The starting design was a nanobody (VHH) that sat against a largely helical surface of DndE, a DNA sulfur modification protein from Bacteroidota.

Target sequence: MFSNIRTSLANKEIITSLTNKLNLGTENIISRIAFAYSVSSDKQLELKDIKDSKGKEYNAKVLFGEYTDYYIAIIALQYGIYAHDKDIGRYVKMHVDDGLELLNQEFQSNHNTTGFEFIASKMLI

Starting design: QLQLVESGGGLVQAGGSMRLSCAASRNQVGYVMGWHRQAPGKQRELVAKIFGSWTYYADSVKGRFTISRDNTKNTVYLQMNSLKVEDTAVYYCAAAKIYHWIMYWGQGTQVTVSS

Predicted complex (target, then binder):
């Protein structure tokens, strides 16, 4: 299990902005949704592209709550690594950063929908 | 957890109509509910989804299909009108919460549209 991760500095303000605009709960909830969105796209992120860690800090329980083992397993499966691999946290951080950037960019064109409807529109359900 | 069971599939002539049902084992409040389909040899594709009163339709079915829900019966429906042979597929019901994105899938129901 990874200990703590930190977002990029750029995402510190994005988290605050999305939290206020989406009205879906606290900042950790927004970051969790961002992580899920990033992972749902099936893209493979490369460790060499990892960004700075000067932003918001999360431990696994704050970020994932009771679903911690589920999300770690998803990352482990996606990247072909063990759930205790030292890189689990790095991939978690990268997907949080990616998801926040995607949601922020895509919310710019969100007119006349609630935060709930916006997020529902991004789910590949 | 949440179990989904589809029903209502079968054989129908082109131009006809059919209604699919998806019964959930519990209250669907907070879930995005959706219908997907997979034709032989193709990837599964989203058909329609519903969250509260908000709905979405794939371009290929817009105007012909209607998704709806009855929260008193924990059931989601897909009304399919003006069916085409290209609509032939296994149709799957799916659900996920916006907060956790853990997805639940039904077993699927076959829809076959004959010319």
């Amino acid at each position: 299990m990874f200990s703590n991760i930190r977002t990029s500095l750029a995402n510190k303000e994005i988290i605050t902005s999305l939290t206020n605009k989406l009205n879906l709960g606290t900042e950790n909830i927004i970051s969790r949704i961002a992580f899920a969105y990033s992972v749902s796209s099936d893209k493979q992120l490369e460790l060499k592209d990892i960004k700075d860690s000067k932003g918001k800090e999360y431990n696994a329980k704050v970020l994932f709550g009771e679903y911690t083992d589920y999300y770690i397993a998803i990352i482990a499966l996606q990247y072909g690594i063990y759930a205790h691999d030292k890189d689990i946290g790095r991939y978690v951080k990268m997907h949080v950063d990616d998801g926040l950037e995607l949601l922020n960019q895509e919310f710019q064109s969100n007119h006349n929908t609630t935060g709930f409807e916006f997020i529902a529109s991004k789910m590949l359900i | 957890q949440l179990q989904l069971v589809e029903s209502g599939g079968g054989l129908v002539q082109a131009g006809g109509s059919m209604r699919l049902s998806c019964a959930a084992s519990r209250n669907q409040v907070g879930y995005v509910m959706g219908w997907h389909r997979q034709a032989p040899g193709k990837q599964r594709e989203l058909v329609a989804k519903i969250f509260g009163s908000w709905t979405y339709y794939a371009d290929s079915v817009k105007g012909r299909f209607t998704i709806s829900r009855d929260n008193t019966k924990n059931t989601v429906y897909l009304q399919m009108n003006s069916l085409k042979v290209e609509d032939t597929a296994v149709y799957y019901c799916a659900a996920a919460k916006i907060y956790h994105w853990i997805m639940y899938w039904g077993q699927g129901t076959q829809v076959t549209v004959s010319s």

Residues are numbered sequentially along each chain, not by an antibody scheme. The binder's CDR1 and CDR2 lay along the end of the target chain, from Phe116 to the terminal Ile125, which framework residue His36 also contacted. CDR3 shared that stretch and reached further, to target Leu24, the helical residues from Ile29 to Ser40, and Tyr67, Tyr70 and Tyr71. None of these binders was made or assayed, and all structures and binding effects are predictions. Each candidate carried one replacement and was compared with the incumbent, the best design up to that point.

The first candidate, I102G in CDR3, was much less likely to bind, by the model. Ile102 had rested against target Tyr67 and Tyr70, whereas the glycine variant could not be placed reliably. Glycine removes the side chain and loosens the backbone, and either effect could have been responsible.

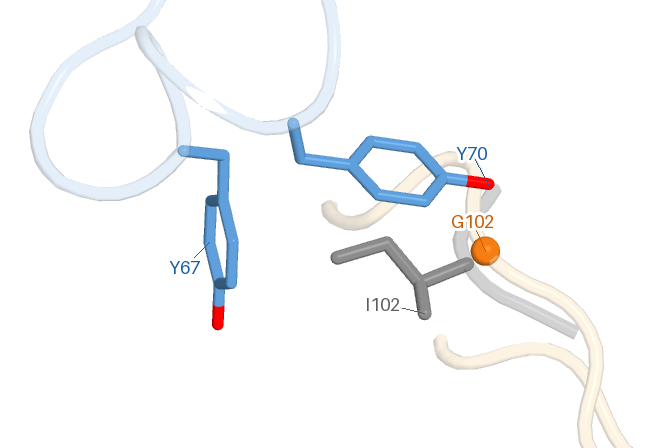
I102G is overlaid on the earlier pose near target Tyr67 and Tyr70, with the old side chain gray, the new residue orange and target residues blue. Each close-up shows one of several predicted models, with close polar atoms joined by dashes; the text goes by what most predictions agree on, which may be fewer bonds.

With V32F in CDR1, predicted affinity was much lower. Val32 had fitted among target Ala120, Met123 and Ile125, and no dependable binding arrangement emerged with phenylalanine. Since both side chains are hydrophobic, the likely problem was a ring too large for the space.

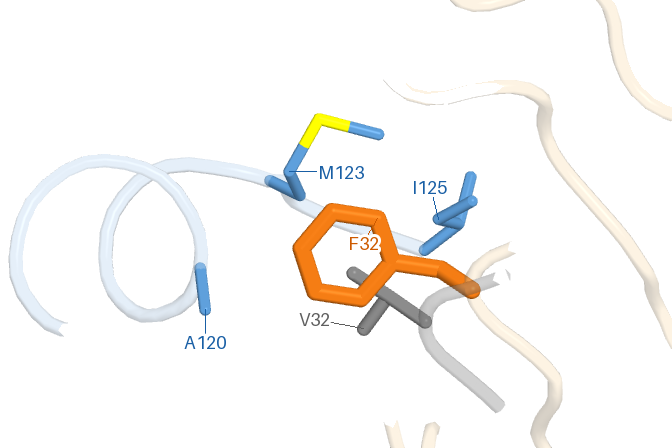
V32F is shown with target Ala120, Met123 and Ile125.

The CDR2 replacement W54Y gave a design predicted to bind more tightly, which became the incumbent. Tyr54 lay against the same target residues as Trp54 had: Glu117, Ala120 and Ser121. A smaller, more polar ring may have suited this partly polar helix surface, but the unchanged contacts did not explain the gain.

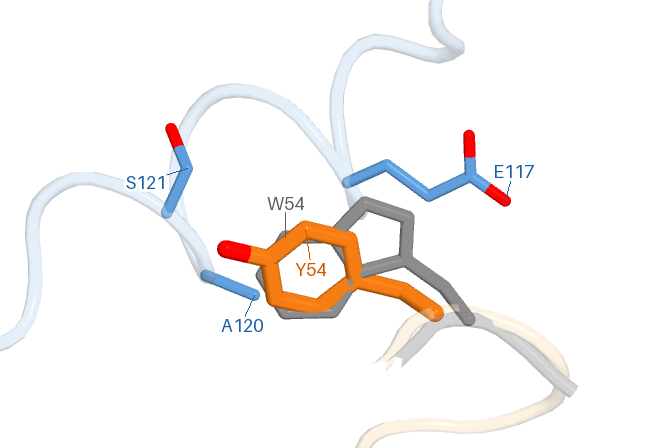
W54Y appears beside target Glu117, Ala120 and Ser121.

F51N, also in CDR2, made the nanobody much less likely to bind, by the model. In the incumbent, Phe51 covered target Phe116 and Ala120; with asparagine, the binder's position was uncertain. A short polar amide was probably a poor substitute for an aromatic ring on this nonpolar patch.

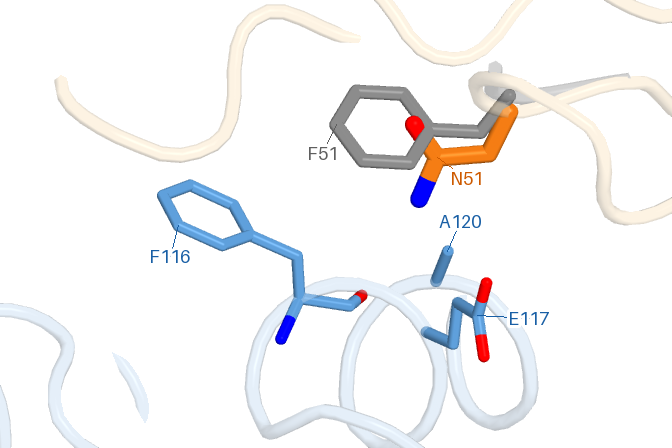
F51N is overlaid on the earlier pose with target Phe116, Glu117 and Ala120.

Predicted affinity was much lower for K49S in CDR2. Lys49 had formed hydrogen bonds to the backbone of target Ala120, Ser121 and Met123, and the serine variant yielded no trustworthy complex. Backbone carbonyls left exposed at the end of a helix are good partners for a lysine amino group. Serine presumably lacked the reach and charge to engage them.

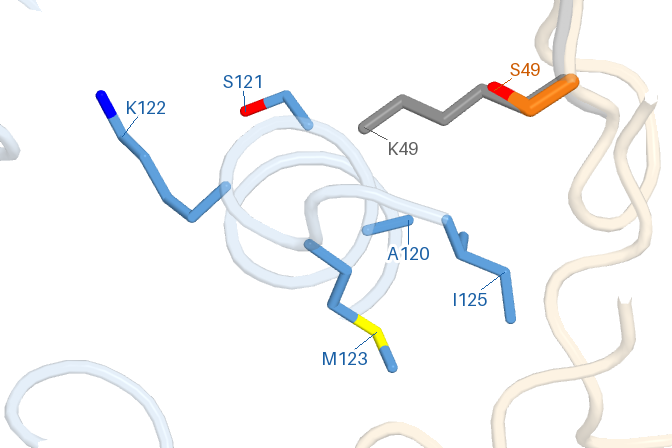
K49S is overlaid on the earlier pose near target Ala120, Ser121 and Met123.

The candidate carrying W101I in CDR3 was predicted to bind much more weakly. Trp101 had bridged two parts of the target, with Ala36, Tyr37 and Ser40 on one side and Ile119, Lys122 and Met123 on the other. The model found no convincing placement for the isoleucine variant, which suggested that a smaller hydrophobic group could not span this site.

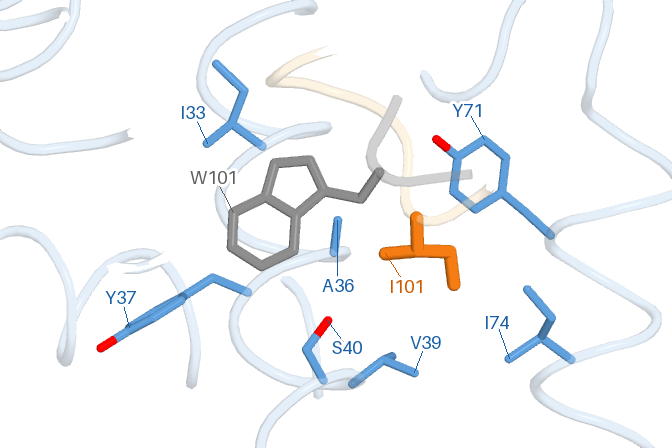
W101I is shown among target Ile33, Ala36, Tyr37 and Ser40.

I102F in CDR3 lowered predicted affinity. Whereas isoleucine had touched both Tyr67 and Tyr70 of the target, phenylalanine kept only Tyr70. Together with the glycine result, this suggested that the position needed a side chain, and that a branched aliphatic one fitted the two tyrosines better than a flat ring.

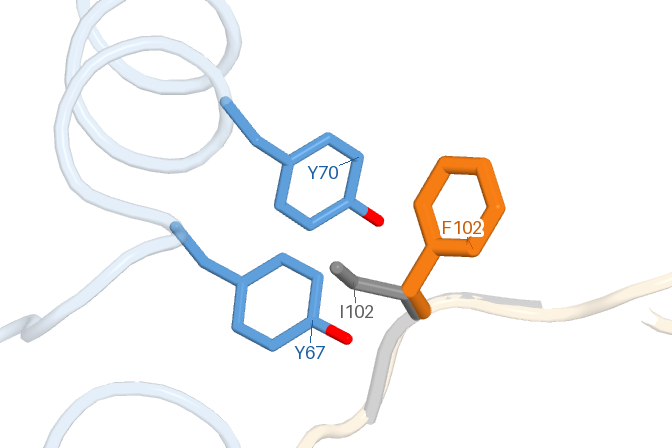
I102F appears beside target Tyr67 and Tyr70.

By the model, the CDR3 candidate H100G was much less likely to bind. His100 had leaned on target Tyr67 while its backbone formed a hydrogen bond to target Tyr71. The glycine variant had no well-defined position on the target. Glycine can in principle make the same backbone bond, so lost packing or added loop flexibility was the more plausible cause.

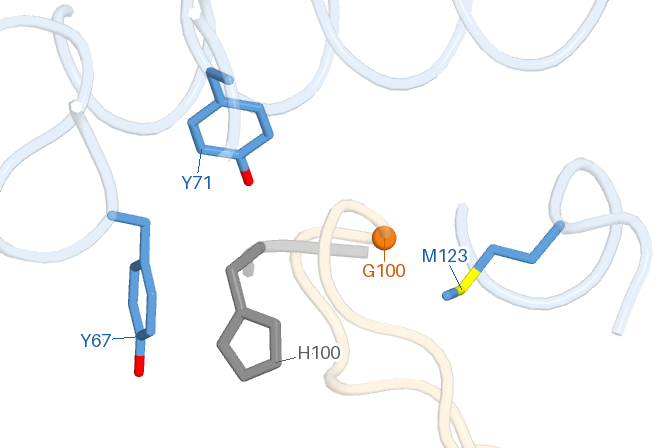
H100G is overlaid on the earlier pose with target Tyr67, Tyr71 and Met123.

With M103P in CDR3, predicted affinity was higher, and the replacement was carried forward alongside W54Y. Met103 had contacted target Ile125, while Pro103 only grazed that residue and target Tyr70. The contacts therefore did not account for the improvement. Proline restricts the backbone and may have steadied the loop in its bound shape.

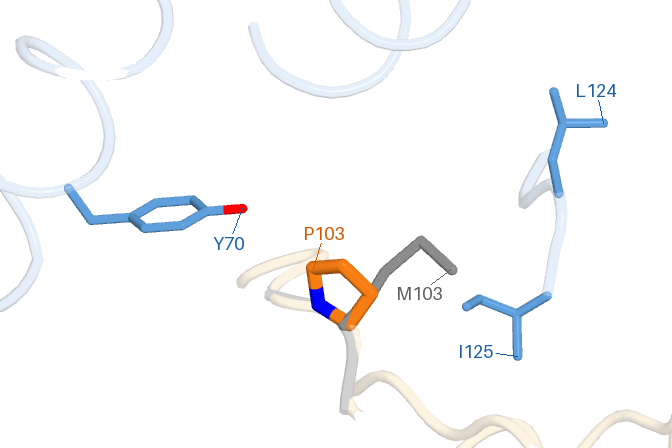
M103P is shown with target Tyr70, Leu124 and Ile125.

Y99M in CDR3 left predicted affinity about the same, and the incumbent was retained. Tyr99 had hydrogen-bonded to the backbone of target Leu24 and lain against Leu24, Ile29 and Phe116; methionine kept only Ile29. Next to it, binder Ile98 exchanged a contact with target Met123 for one with Ala120. The tyrosine's hydrogen bond thus appeared dispensable when a sizeable hydrophobic side chain remained.

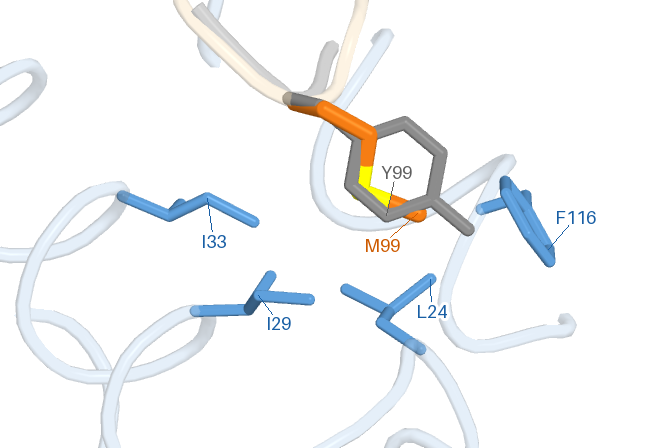
Y99M appears among target Leu24, Ile29, Ile33 and Phe116.

The next candidate, W101Y in CDR3, was predicted to bind much more weakly. Tyrosine retained target Ala36, Tyr37 and Met123 but lost Ile33, Ser40, Ile119 and Lys122, all of which Trp101 reached in the incumbent. A new contact between binder His100 and target Arg32 did not compensate. As with isoleucine, the inference was that the site needed the breadth of tryptophan's fused rings.

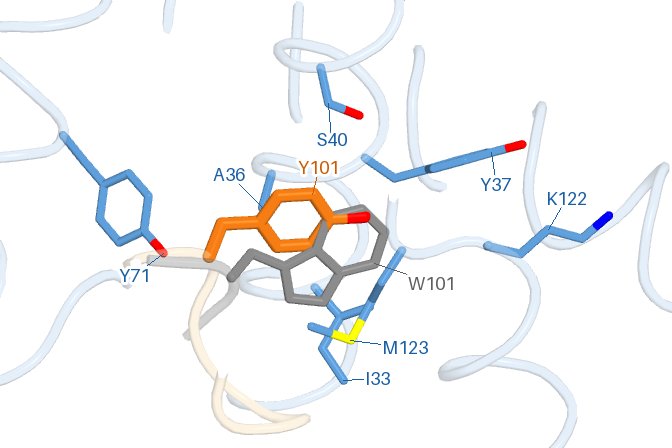
W101Y is shown with target Ile33, Ala36, Tyr37, Ser40, Lys122 and Met123.

H100Y in CDR3 gave higher predicted affinity and joined W54Y and M103P in the incumbent. Tyr100 preserved the contact with target Tyr67 and the backbone hydrogen bond to Tyr71, and it also reached target Arg32. Binder Ile98 additionally picked up target Ala120. Tyrosine rings often lie favorably against arginine, so the larger ring may have helped by engaging Arg32 and Tyr67 together.

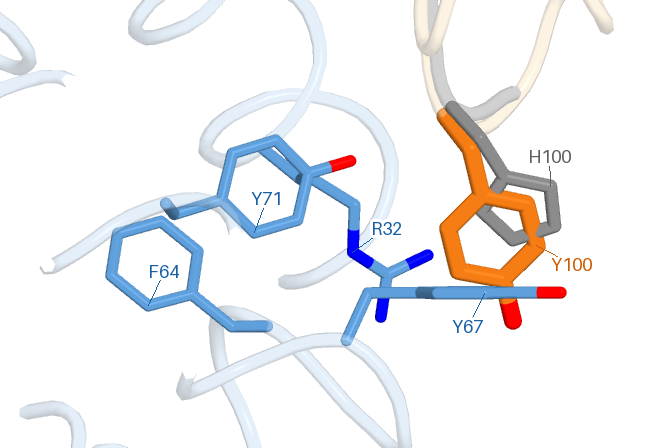
H100Y appears among target Arg32, Phe64, Tyr67 and Tyr71.

At the same position, Y100V lowered predicted affinity. Valine still touched target Tyr67 and kept the backbone bond to Tyr71, but it no longer reached Arg32. This supported the idea that the tyrosine's longer reach was useful.

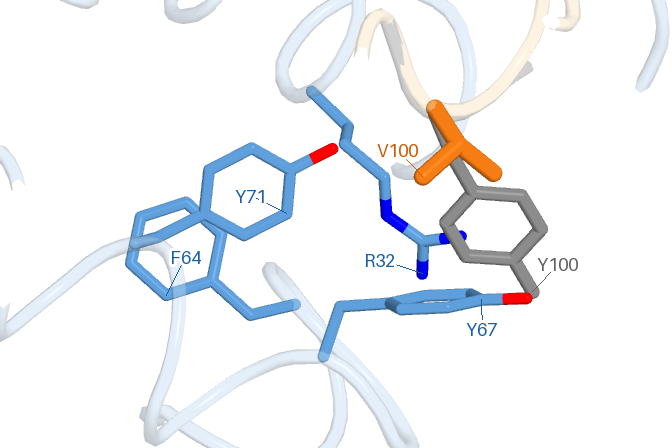
Y100V is shown with target Arg32, Phe64, Tyr67 and Tyr71.

The Y100R candidate was predicted to bind much more weakly. Arginine maintained the interactions with target Tyr67 and Tyr71 and even added a hydrogen bond to Tyr67, yet it lost the contact with Arg32. Bringing a positive charge near that target arginine may explain why it fared so poorly, where neutral valine had cost less.

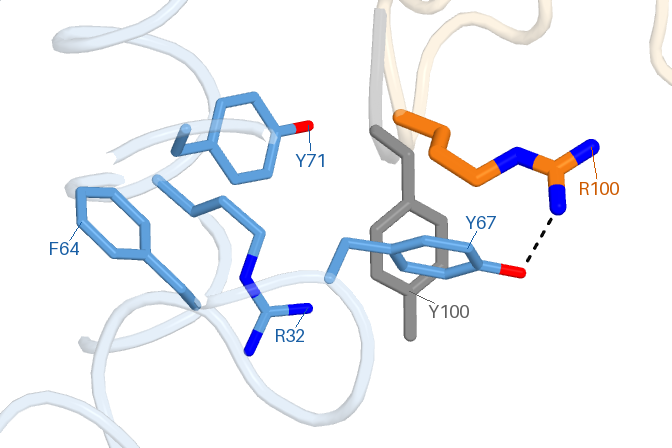
Y100R appears beside target Arg32, Phe64, Tyr67 and Tyr71.

For G34T in CDR1, predicted affinity was lower. Gly34 had only brushed target Ile125; threonine made fuller contact with it, and binder Trp105 now reached it too. However, binder Val32 and His36 lost their contacts with Ile125, and Lys49 no longer packed against target Ser121. The added side chain seemed to displace the end of the target chain, gaining contacts at the expense of existing ones.

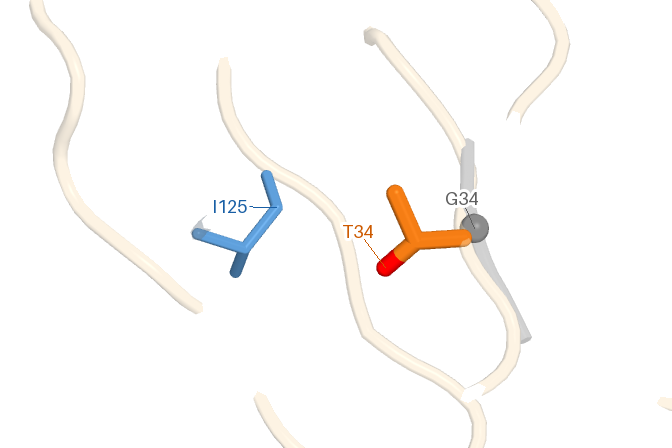
G34T is shown next to target Ile125.

Y99N in CDR3 produced a candidate predicted to bind more weakly. Asparagine gave up the hydrogen bond to target Leu24 and the packing against Leu24, Ile29 and Phe116, making only a backbone hydrogen bond to target Arg32. Because methionine had also lost the Leu24 bond without evident cost, the missing hydrophobic contact was the likelier cause.

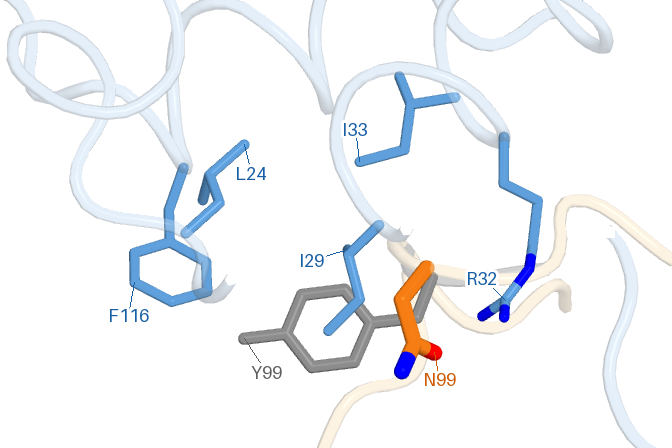
Y99N appears among target Leu24, Ile29, Arg32 and Phe116.

W101I was then applied to the incumbent carrying Tyr100 and Pro103, and the candidate was much less likely to bind, by the model. Trp101 had linked the target helix bearing Ile33, Ala36, Tyr37 and Ser40 to Ile119, Lys122 and Met123, and isoleucine again gave no reliable complex. The neighboring replacements had evidently not relieved the dependence on tryptophan.

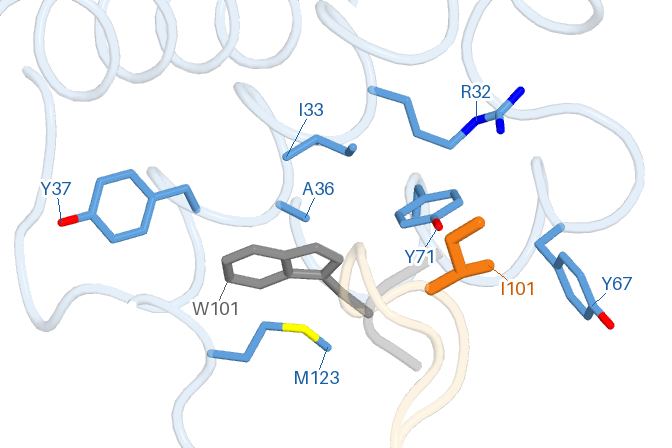
W101I is overlaid on the earlier pose with target Ile33, Ala36, Tyr37 and Met123.

With A95H in CDR3, predicted affinity was lower. Alanine and histidine each made only glancing contact with target Ile125, so the interface offered no clear explanation. The larger residue may have been harder to accommodate at the base of the loop.

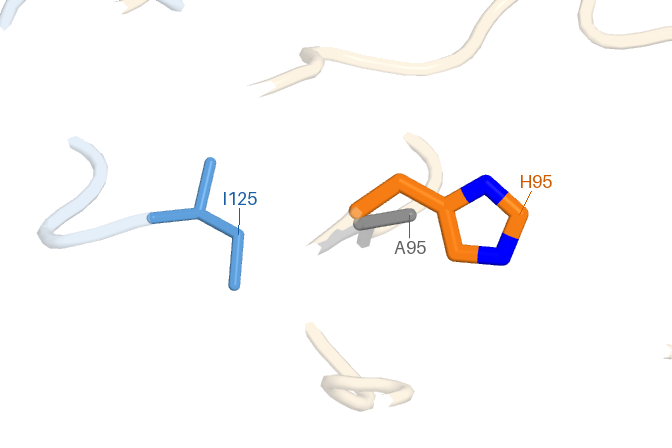
A95H is shown next to target Ile125.

The best design overall carried W54Y, M103P and H100Y. It was predicted to bind much more tightly than the starting design, and its interface was modelled with confidence.

Final design: QLQLVESGGGLVQAGGSMRLSCAASRNQVGYVMGWHRQAPGKQRELVAKIFGSYTYYADSVKGRFTISRDNTKNTVYLQMNSLKVEDTAVYYCAAAKIYYWIPYWGQGTQVTVSS

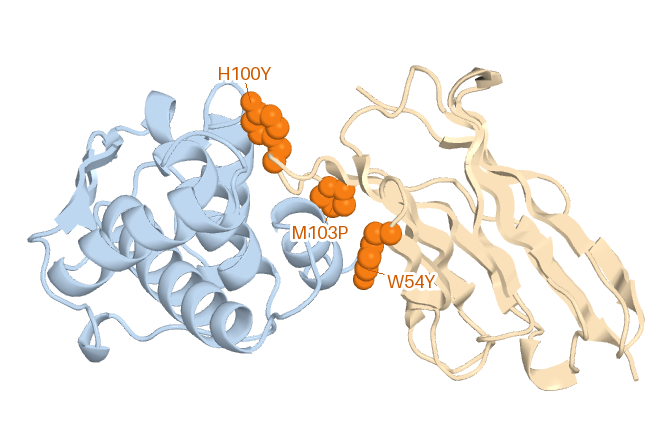
The final complex is shown with the target pale blue, the binder pale orange and the side chains from W54Y, H100Y and M103P as orange spheres.

Taken together, the predictions favored a binder that met DndE with large hydrophobic side chains in CDR3. Tryptophan at binder position 101 bridged the target helix around Ala36 and the segment from Ile119 to Met123, and neither isoleucine nor tyrosine could stand in for it. Beside it, the preferred residues were tyrosine at 100, against target Arg32 and Tyr67, and isoleucine at 102, against target Tyr67 and Tyr70. Position 99 accepted tyrosine or methionine, and proline was favored over methionine at 103 despite making little contact.

Along the end of the target chain, the predictions favored lysine at binder position 49 to bond with the backbone, phenylalanine at 51 over target Phe116 and Ala120, and tyrosine rather than tryptophan at 54. Around target Ile125, they favored keeping binder Val32, Gly34 and Ala95 small. Binder His36, Ala94, Ala96 and Ile98 also lined the interface but were not varied. The changes to avoid, by the model, were added bulk near target Ile125, glycine at 100 or 102, arginine or valine at 100, phenylalanine at 102, and short polar side chains at 49, 51 or 99.